# Fitting a nanobody to a bacterial globin

A proline sits in a loop just past the end of a helix in our target, a bacterial globin domain-containing protein. Its ring offers a small nonpolar surface, flanked by acidic side chains and backbone groups available for hydrogen bonding. The binder is a 115-residue nanobody.

Target sequence: MSTGGEAVDRETMAAARASCDRCCAVPRFFEDFYNNFFARCPQARAMFARTDFERQHKLLRHAFGLLLNFPKQPAWEPTILARVAERHSRRDLGVDPSLYAPFIDALIETVRHCDPEFTPAVEDAWRKTVRKGVEYMQAKY

Starting nanobody: QVQLVESGGALVQPGGSLRLSCAASGFTVRDYTMRWYRQAPGKEREWVAGMAPGSGSTSYEDSVKGRFTISRDDARNTVYLQMNSLKPEDTAVYYCNVYTKREYWGQGTQVTVSS

Modelled complex:
Amino acid sequence: MSTGGEAVDRETMAAARASCDRCCAVPRFFEDFYNNFFARCPQARAMFARTDFERQHKLLRHAFGLLLNFPKQPAWEPTILARVAERHSRRDLGVDPSLYAPFIDALIETVRHCDPEFTPAVEDAWRKTVRKGVEYMQAKY
Amino acid sequence: QVQLVESGGALVQPGGSLRLSCAASGFTVRDYTMRWYRQAPGKEREWVAGMAPGSGSTSYEDSVKGRFTISRDDARNTVYLQMNSLKPEDTAVYYCNVYTKREYWGQGTQVTVSS
């Protein structure tokens, strides 16, 4: 189910990818993301009680890559995001879909915190680029 | 309490040089991403340069690349913007910026490049 609607334009995707690369190079980026996310959603903290955060940071970097590349995936191609979506669905981990909005808000706050090139245009690029993947994750609950 | 105080703005002739300073208090500049923005009359504030924490990489807006240099003095808790080969289009109020738990701006320092 790749939509035939308006695609995220290439400049927008490139800007978000570049911002992600800059942010991932900032040593505190992933730690700050989880701090911002847990501040917005204290109830999510219990889900990470036994988490090895060094490993979790690597998984999060990969997950951001999946979200940023999702809009350019052909509709007929299997997507790695499908495995992540199934993992988060009611059939597995049961991650409440209402957590995705604060997850994205925490991500944007952390990008604003860390990206040396942050502008409102950078924020817009992130939101547009990750929206389709987030909607896909929510639909697969 | 976080404060940022810019200084060093002046009137200079085209081709001249100027060094801006951003004295910071209430946080350690080495630990945060520091940025310079500028706002010309009648225009929106635009990003100019940034520096990531630590041994951090620097980034520059295309029109200033090669002419401007952002740097940091950790002992003085101060960030600098060295501006060389100044052009009239560099005329603006320059602002220092940081986001710690919230966004902070200095009051700005006026740079005017005119013959």
């Amino acid at each position: 189910m790749s939509t035939g609607g308006e695609a995220v334009d290439r400049e927008t995707m490139a800007a978000a990818r570049a911002s992600c690369d800059r942010c991932c190079a900032v040593p505190r980026f992933f730690e700050d993301f989880y701090n911002n996310f847990f501040a917005r959603c204290p109830q999510a903290r219990a889900m990470f009680a036994r988490t090895d955060f060094e490993r979790q940071h690597k998984l999060l970097r990969h997950a951001f890559g999946l979200l940023l590349n999702f809009p350019k995936q052909p509709a007929w191609e299997p997507t790695i995001l499908a495995r992540v979506a199934e993992r988060h669905s009611r059939r597995d981990l049961g991650v409440d879909p209402s957590l995705y909005a604060p997850f994205i808000d925490a991500l944007i706050e952390t990008v604003r915190h860390c990206d040396p090139e942050f502008t409102p245009a950078v924020e817009d690029a992130w939101r547009k680029t990750v929206r389709k993947g987030v909607e896909y994750m929510q639909a697969k609950y | 309490q976080v404060q940022l105080v810019e200084s060093g703005g002046a009137l200079v002739q085209p081709g001249g040089s100027l060094r801006l300073s951003c004295a910071a208090s209430g946080f350690t500049v080495r630990d945060y991403t520091m940025r310079w923005y500028r706002q010309a009359p009648g225009k929106e504030r635009e990003w100019v340069a940034g520096m990531a924490p630590g041994s951090g990489s620097t980034s520059y807006e295309d029109s200033v690349k090669g002419r401007f240099t952002i740097s940091r003095d950790d002992a003085r808790n101060t960030v600098y913007l060295q501006m060389n080969s100044l052009k009239p289009e560099d005329t603006a109020v320059y602002y220092c910026n940081v986001y710690t738990k919230r966004e902070y701006w200095g009051q700005g320092t006026q740079v005017t490049v005119s013959s």

All structures and effects on binding described here come from computation, not from experiments. Residues are numbered sequentially along each chain rather than by an antibody scheme.

The proline is target P116. At the start, binder T33, R35 and W47 pack against it and, with binder Y37, hydrogen-bond to the target backbone between R112 and F118. Binder Y32 and Y99 lie against the helix at target H113. Each variant makes swaps in the nanobody and is compared with the parent sequence, the best design so far.

## 1. T33Y and G50F

Problem: Binder T33, in CDR1, hydrogen-bonds to the backbone of target C114 and packs against C114 and P116. Binder G50, in CDR2, grazes that proline. What do T33Y and G50F do?

Solution: The variant is a far poorer predicted binder and has no reliable pose. Two aromatic rings may crowd the target loop, though either could be responsible. The parent sequence stays.

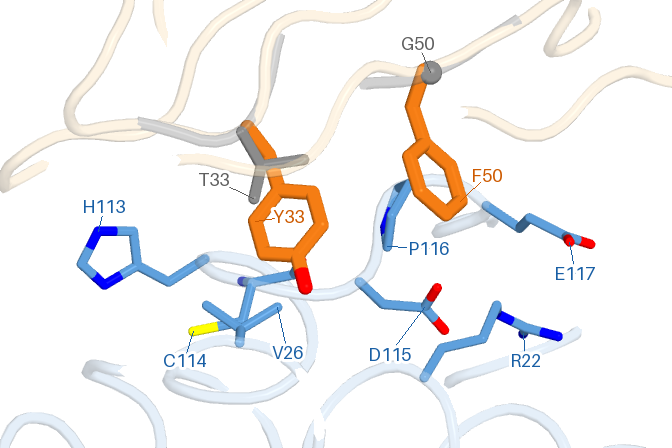
T33Y and G50F on the parent's pose near target C114 and P116, with old side chains gray, new ones orange and target residues blue. The close-ups each come from a single predicted structure, whose polar contacts are dashed; the text counts only contacts that most of the models share.

## 2. T33I and Y99H

Problem: Binder Y99, in CDR3, packs against target E109, R112 and H113, with a backbone hydrogen bond to H113. How does Y99H fare alongside T33I, which alters the contact with target C114 and P116?

Solution: The pair is predicted to impair binding severely and is dropped. No dependable pose emerges. Isoleucine lacks threonine's hydroxyl and histidine is smaller than tyrosine, so both contacts may suffer.

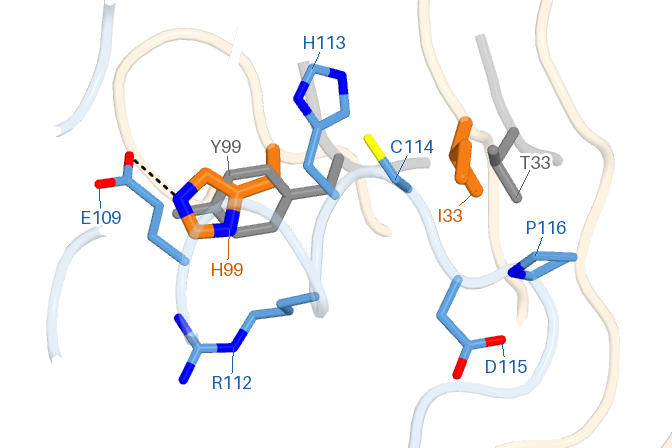
T33I and Y99H beside target R112, H113, C114 and P116.

## 3. D31N, A52S and G54Y

Problem: Binder D31 (CDR1) brushes target R28, binder A52 (CDR2) brushes target V26 and P116, and binder G54 (CDR2) has no lasting contact. What follows from D31N, A52S and G54Y?

Solution: Together they are predicted to be damaging, though less so than the earlier swaps, and are not kept. The pose is uncertain, and such faint original contacts do not explain the loss.

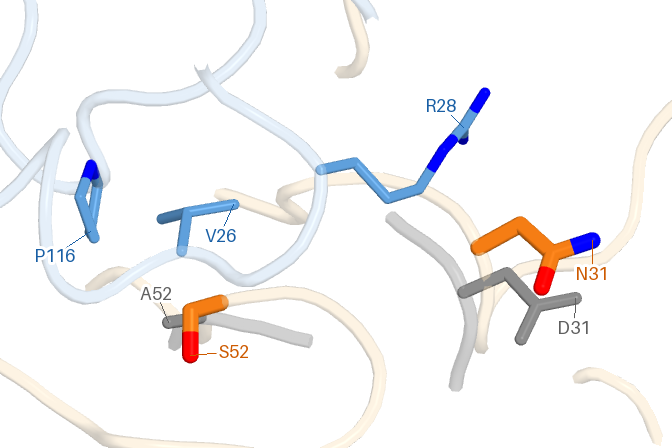
A52S and D31N near target V26, R28 and P116.

## 4. Y99W and T100S

Problem: Binder Y99 covers target E109, R112 and H113, while its CDR3 neighbor T100 only skims H113. How do Y99W and T100S compare?

Solution: They are predicted to be tolerated, with no real gain, so the parent sequence stands. Binder W99 packs against target R112 and H113 without the E109 contact or the backbone hydrogen bond. Binder S100 has no steady partner, and binder Y32 loses target H113. Tryptophan's broad face may make up for these losses.

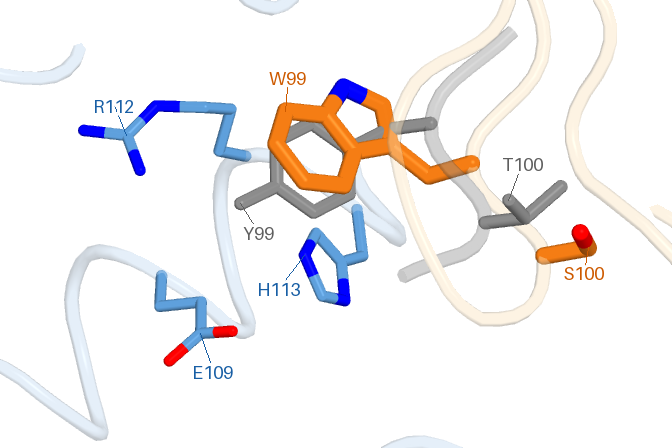
Y99W and T100S by target E109, R112 and H113.

## 5. Y99V and K101T

Problem: Binder Y99 lies along the target helix, and binder K101, also in CDR3, lightly touches target E109. What is the effect of Y99V with K101T?

Solution: Predicted binding falls sharply, and the variant is discarded with no convincing pose. Valine probably cannot cover the helix as a large ring does, although losing a positive charge near target E109 could also matter.

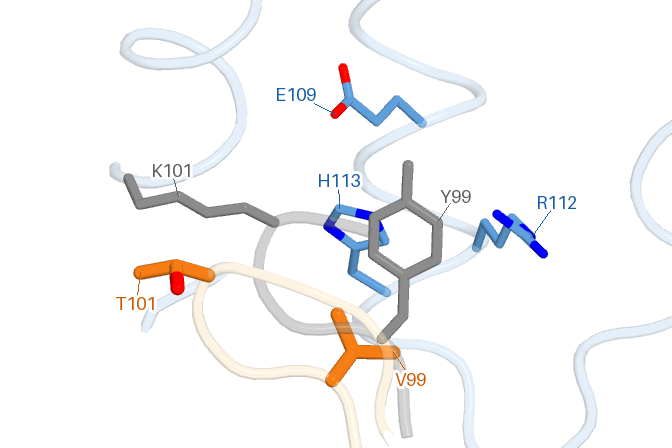
Y99V and K101T facing target E109, R112 and H113.

## 6. D31N, T33Y and S59N

Problem: Binder D31 grazes target R28, binder T33 holds target C114 and P116, and binder S59 (CDR2) packs against and hydrogen-bonds to target E117. What comes of D31N, T33Y and S59N?

Solution: This is a much poorer predicted binder, without a trustworthy pose, and is set aside. T33Y has now appeared in two large losses, which suggests a poor fit against the target backbone without proving it.

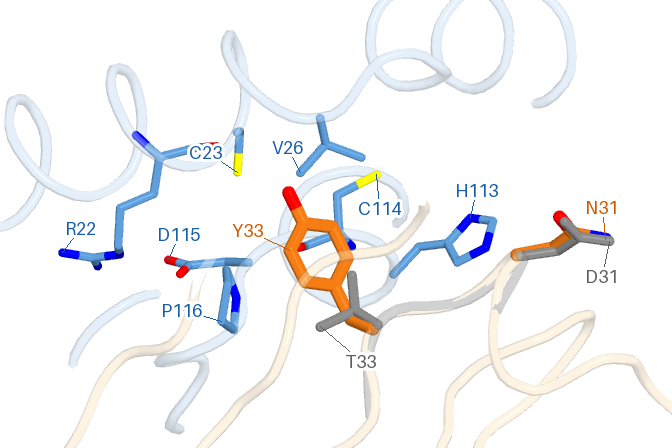
T33Y and D31N on the parent's pose near target V26, C114 and P116.

## 7. R30S, P53K and G54Y

Problem: Binder P53, in CDR2, packs against target V26. Binder R30 (CDR1) and G54 have no steady partners. How does the interface respond to R30S, P53K and G54Y?

Solution: The trio is predicted to improve binding and becomes the parent sequence. Binder K53 keeps target V26, reaches H113 and forms a salt bridge with target D32. Binder Y54 packs against target P27 and R28 and hydrogen-bonds to R28, while binder S30 stays out of contact. Lysine plausibly suits this spot because its carbon chain can lie on valine while its charged tip meets aspartate, but no swap earns the credit alone.

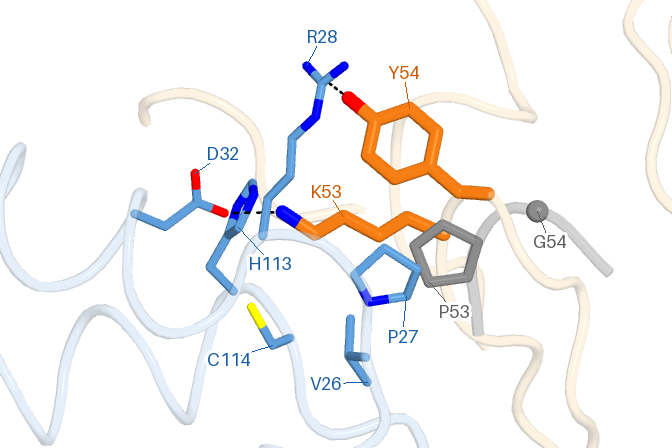
P53K and G54Y among target V26, P27, R28, D32 and H113.

## 8. Y32F and T33S

Problem: In CDR1, binder Y32 rests on target H113, and binder T33 on target C114 and P116. Y32F removes a hydroxyl and T33S a methyl group. What is the result?

Solution: These small changes are predicted to be highly damaging and are dropped. The pose cannot be assigned with confidence. Serine can still hydrogen-bond, so threonine's shape may matter too, unless the tyrosine hydroxyl accounts for the loss.

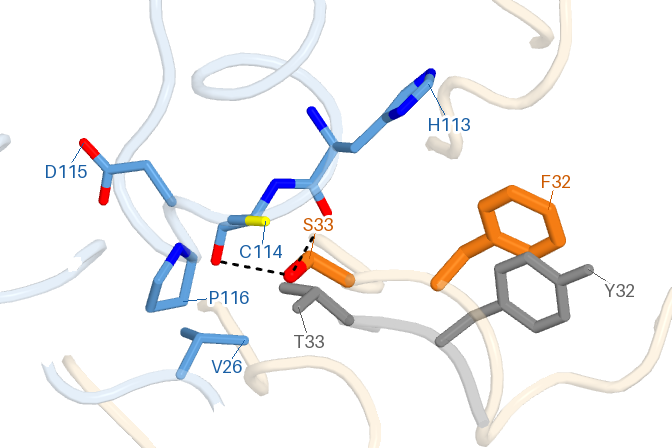
T33S and Y32F next to target H113, C114 and P116.

## 9. Y32F and A52Y

Problem: Binder Y32 packs against target H113, and binder A52 lies just within reach of target V26 and P116. What happens with Y32F and A52Y?

Solution: The model predicts much weaker binding and finds no secure pose, so the parent sequence remains. Tyrosine may not fit between target V26 and P116, but Y32F, shared with the previous variant, is also suspect.

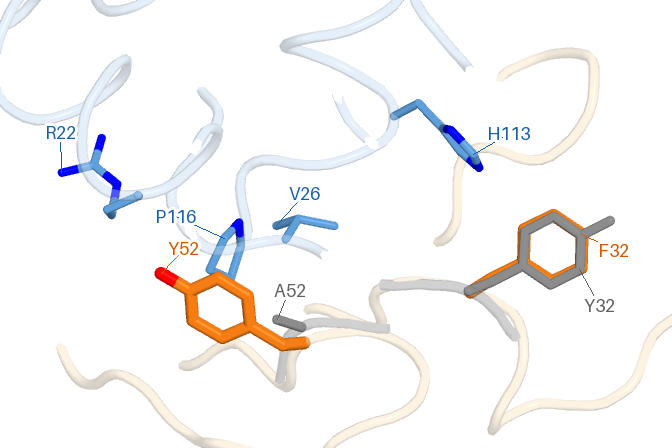
A52Y and Y32F near target V26, H113 and P116.

## 10. S55V and Y99H

Problem: Binder S55, in CDR2, packs against target P27, and binder Y99 against target E109, R112 and H113. Where do S55V and Y99H lead?

Solution: They are predicted to impair binding greatly and are not kept. Binder V55 still meets target P27, but binder H99 misses target E109 and binder Y32 loses target H113. Binder T33 gains a hydrogen bond to that histidine's backbone, and binder A52 and S59 settle against target P116. Since W99 shows the same losses with little predicted cost, ring size may be the difference, though S55V could contribute.

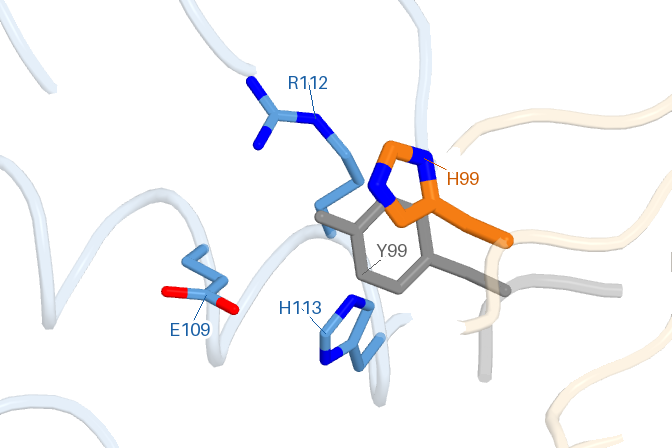
Y99H against target E109, R112 and H113.

## 11. G50P and K53T

Problem: Binder G50 skims target P116, while binder K53 packs against target V26 and H113 and pairs with target D32. How do G50P and K53T fare?

Solution: The variant is a far poorer predicted binder, lacks a reliable pose and is discarded. Threonine cannot form the salt bridge, and proline may distort the strand leading into CDR2.

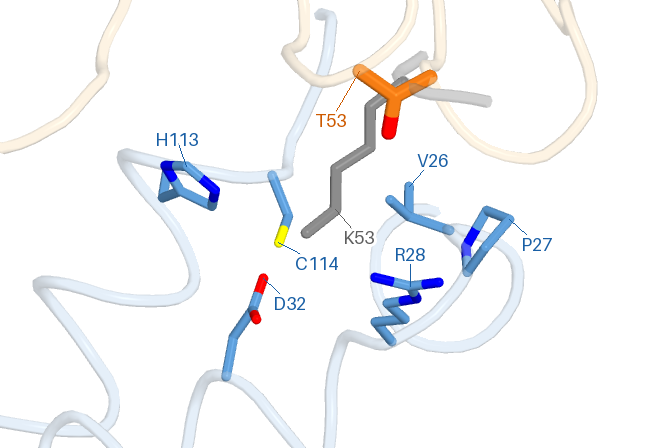
K53T on the parent's pose near target V26, D32 and H113.

## 12. T33M and S59Y

Problem: Binder T33 bonds to the backbone of target C114 and packs against P116. Binder S59 now only grazes target P116 and E117. What do T33M and S59Y bring?

Solution: They are predicted to be very damaging and are dropped. The modelled nanobody moves elsewhere: binder M33 packs against target E135, Q138 and A139, and binder Y59 against target F70, K132, E135, Y136 and A139, hydrogen-bonding to E135. Losing threonine's hold may release the original pose. These contacts say little about Y59 at the original site.

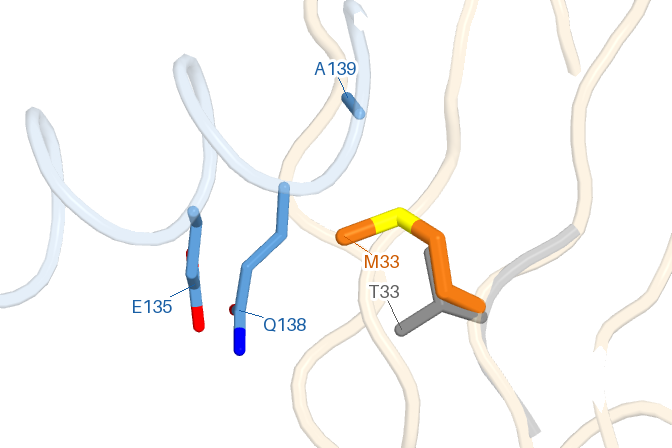
T33M by target E135, Q138 and A139, with the parent laid onto the variant's pose.

## 13. T33D and G50Y

Problem: Binder T33 and G50 both border target P116, and T33 also bonds to the backbone of target C114. What is expected of T33D with G50Y?

Solution: Predicted binding drops steeply, no clear pose appears, and the parent sequence holds. Aspartate would bring negative charge near backbone carbonyls and target D115, while tyrosine may crowd the proline.

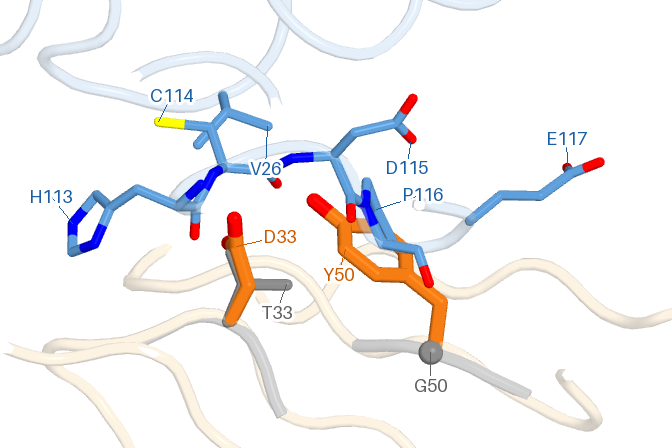
T33D and G50Y on the parent's pose beside target C114, D115 and P116.

## 14. Y54G and E103D

Problem: Binder Y54 packs against target P27 and R28 and hydrogen-bonds to R28. Binder E103, in CDR3, forms a salt bridge with target R112. What is the net effect of Y54G and E103D?

Solution: The pair is predicted to be advantageous and gives the new parent sequence. Binder G54 only brushes target P27, while binder D103 keeps the salt bridge. Binder K53 gains a hydrogen bond to target H113, and binder A52 and S59 pack against target P116. The shorter acid or a slight resettling of CDR2 may help; the contacts do not say which.

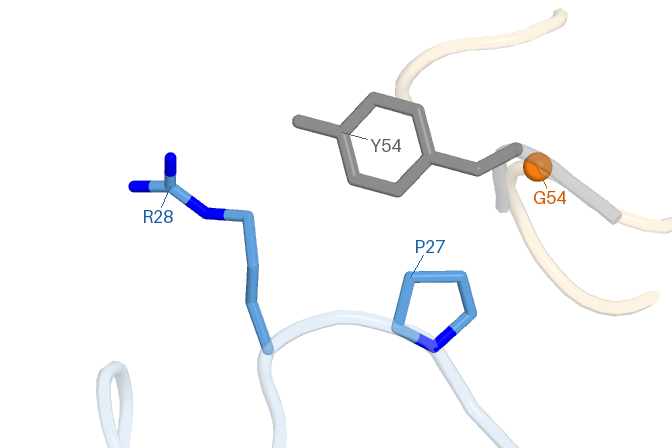
Y54G beside target P27 and R28.

## 15. G54Y and S59Y

Problem: Binder G54 grazes target P27, and binder S59 packs against target P116. How does the design respond to G54Y and S59Y?

Solution: It is a better predicted binder, and both swaps enter the parent sequence. Binder Y54 regains its contacts with target P27 and R28, binder Y59 packs against target R22 and P116, and binder S55 meets target P27. Binder W47 loses target T119, and binder A52 no longer packs against target P116. Flat rings suit proline and arginine surfaces, which may explain the gain. Still, position 54 has now been part of improvements in both directions, so its own contribution is unclear.

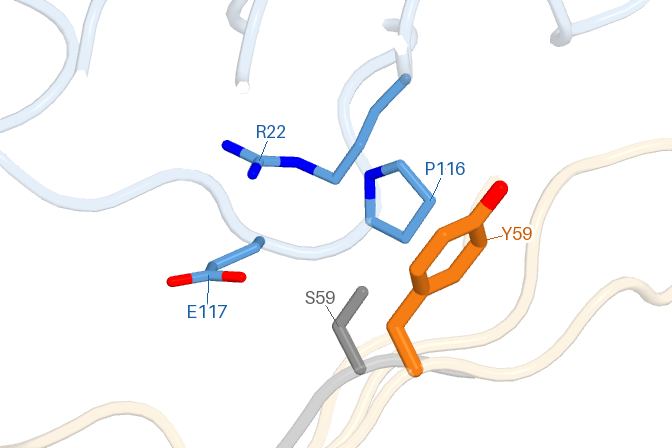
S59Y with target R22, P116 and E117.

## 16. S55H and N97A

Problem: Binder S55 rests on target P27, and binder N97, at the base of CDR3, has no steady contact. What do S55H and N97A change?

Solution: They are predicted to be neutral, and the parent sequence stays. Binder H55 still packs against target P27, binder A97 remains out of contact, and binder W47 recovers target T119. Position 55 seems to have room for a ring without gaining a new partner from it.

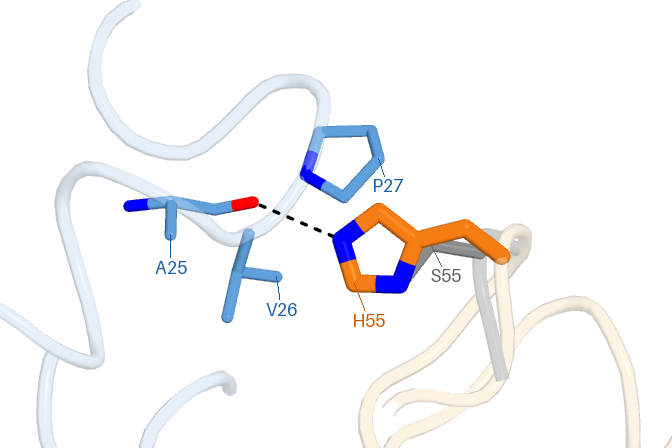
S55H near target A25, V26 and P27.

## 17. T33R, G50N and K53L

Problem: Binder T33 holds target C114 and P116, and binder G50 skims P116. Binder K53 packs against target V26, pairs with D32 and hydrogen-bonds to H113. What follows from T33R, G50N and K53L?

Solution: They are predicted to impair binding heavily, give no dependable pose and are dropped. Leucine cannot make lysine's polar contacts, and arginine and asparagine add bulk beside the target loop. Any of these could be responsible.

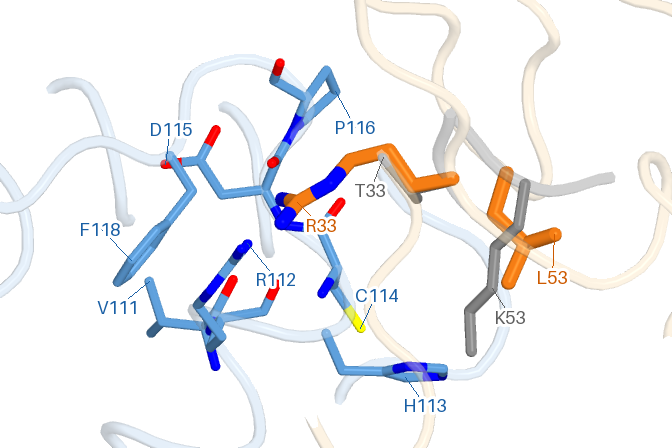
T33R and K53L on the parent's pose near target H113, C114 and P116.

## What this target wants

The best design is variant 15, which differs from the start by R30S, P53K, G54Y, S59Y and E103D. It is a far better predicted binder than the starting nanobody, and its interface is modelled with confidence.

Final nanobody: QVQLVESGGALVQPGGSLRLSCAASGFTVSDYTMRWYRQAPGKEREWVAGMAKYSGSTYYEDSVKGRFTISRDDARNTVYLQMNSLKPEDTAVYYCNVYTKRDYWGQGTQVTVSS

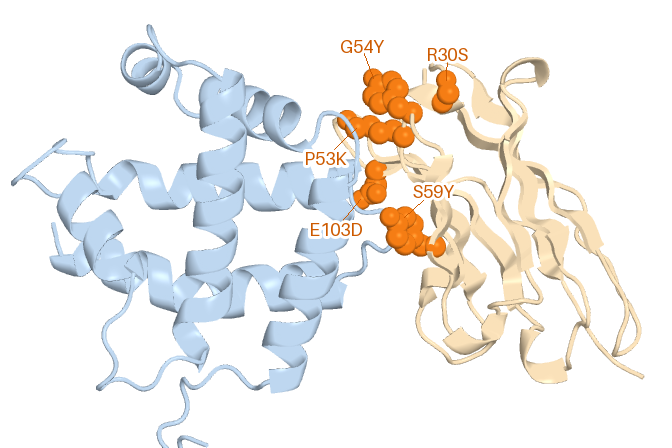
The final complex, with the target pale blue, the binder pale orange and side chains that differ from the start as orange spheres.

The predictions favor keeping the grip around target P116. Binder T33 supplies a compact, hydroxyl-bearing side chain there, while R35, Y37 and W47, never swapped, hydrogen-bond to the target backbone. Along the target helix, they favor tyrosine at binder position 32, a large aromatic at 99 and an acid at 103 to pair with target R112.

Around this core, the favored design has a long, positive side chain at binder position 53 reaching target D32, and tyrosine at 59 against target R22 and P116. Tyrosine at 54 fits target P27 and R28, though glycine also serves.

The predictions argue against replacing binder Y32, T33, G50 or K53, adding bulk at 52, or shrinking Y99. Every such variant is a much poorer predicted binder, but each carries several swaps, so these cautions rest on patterns rather than isolated effects.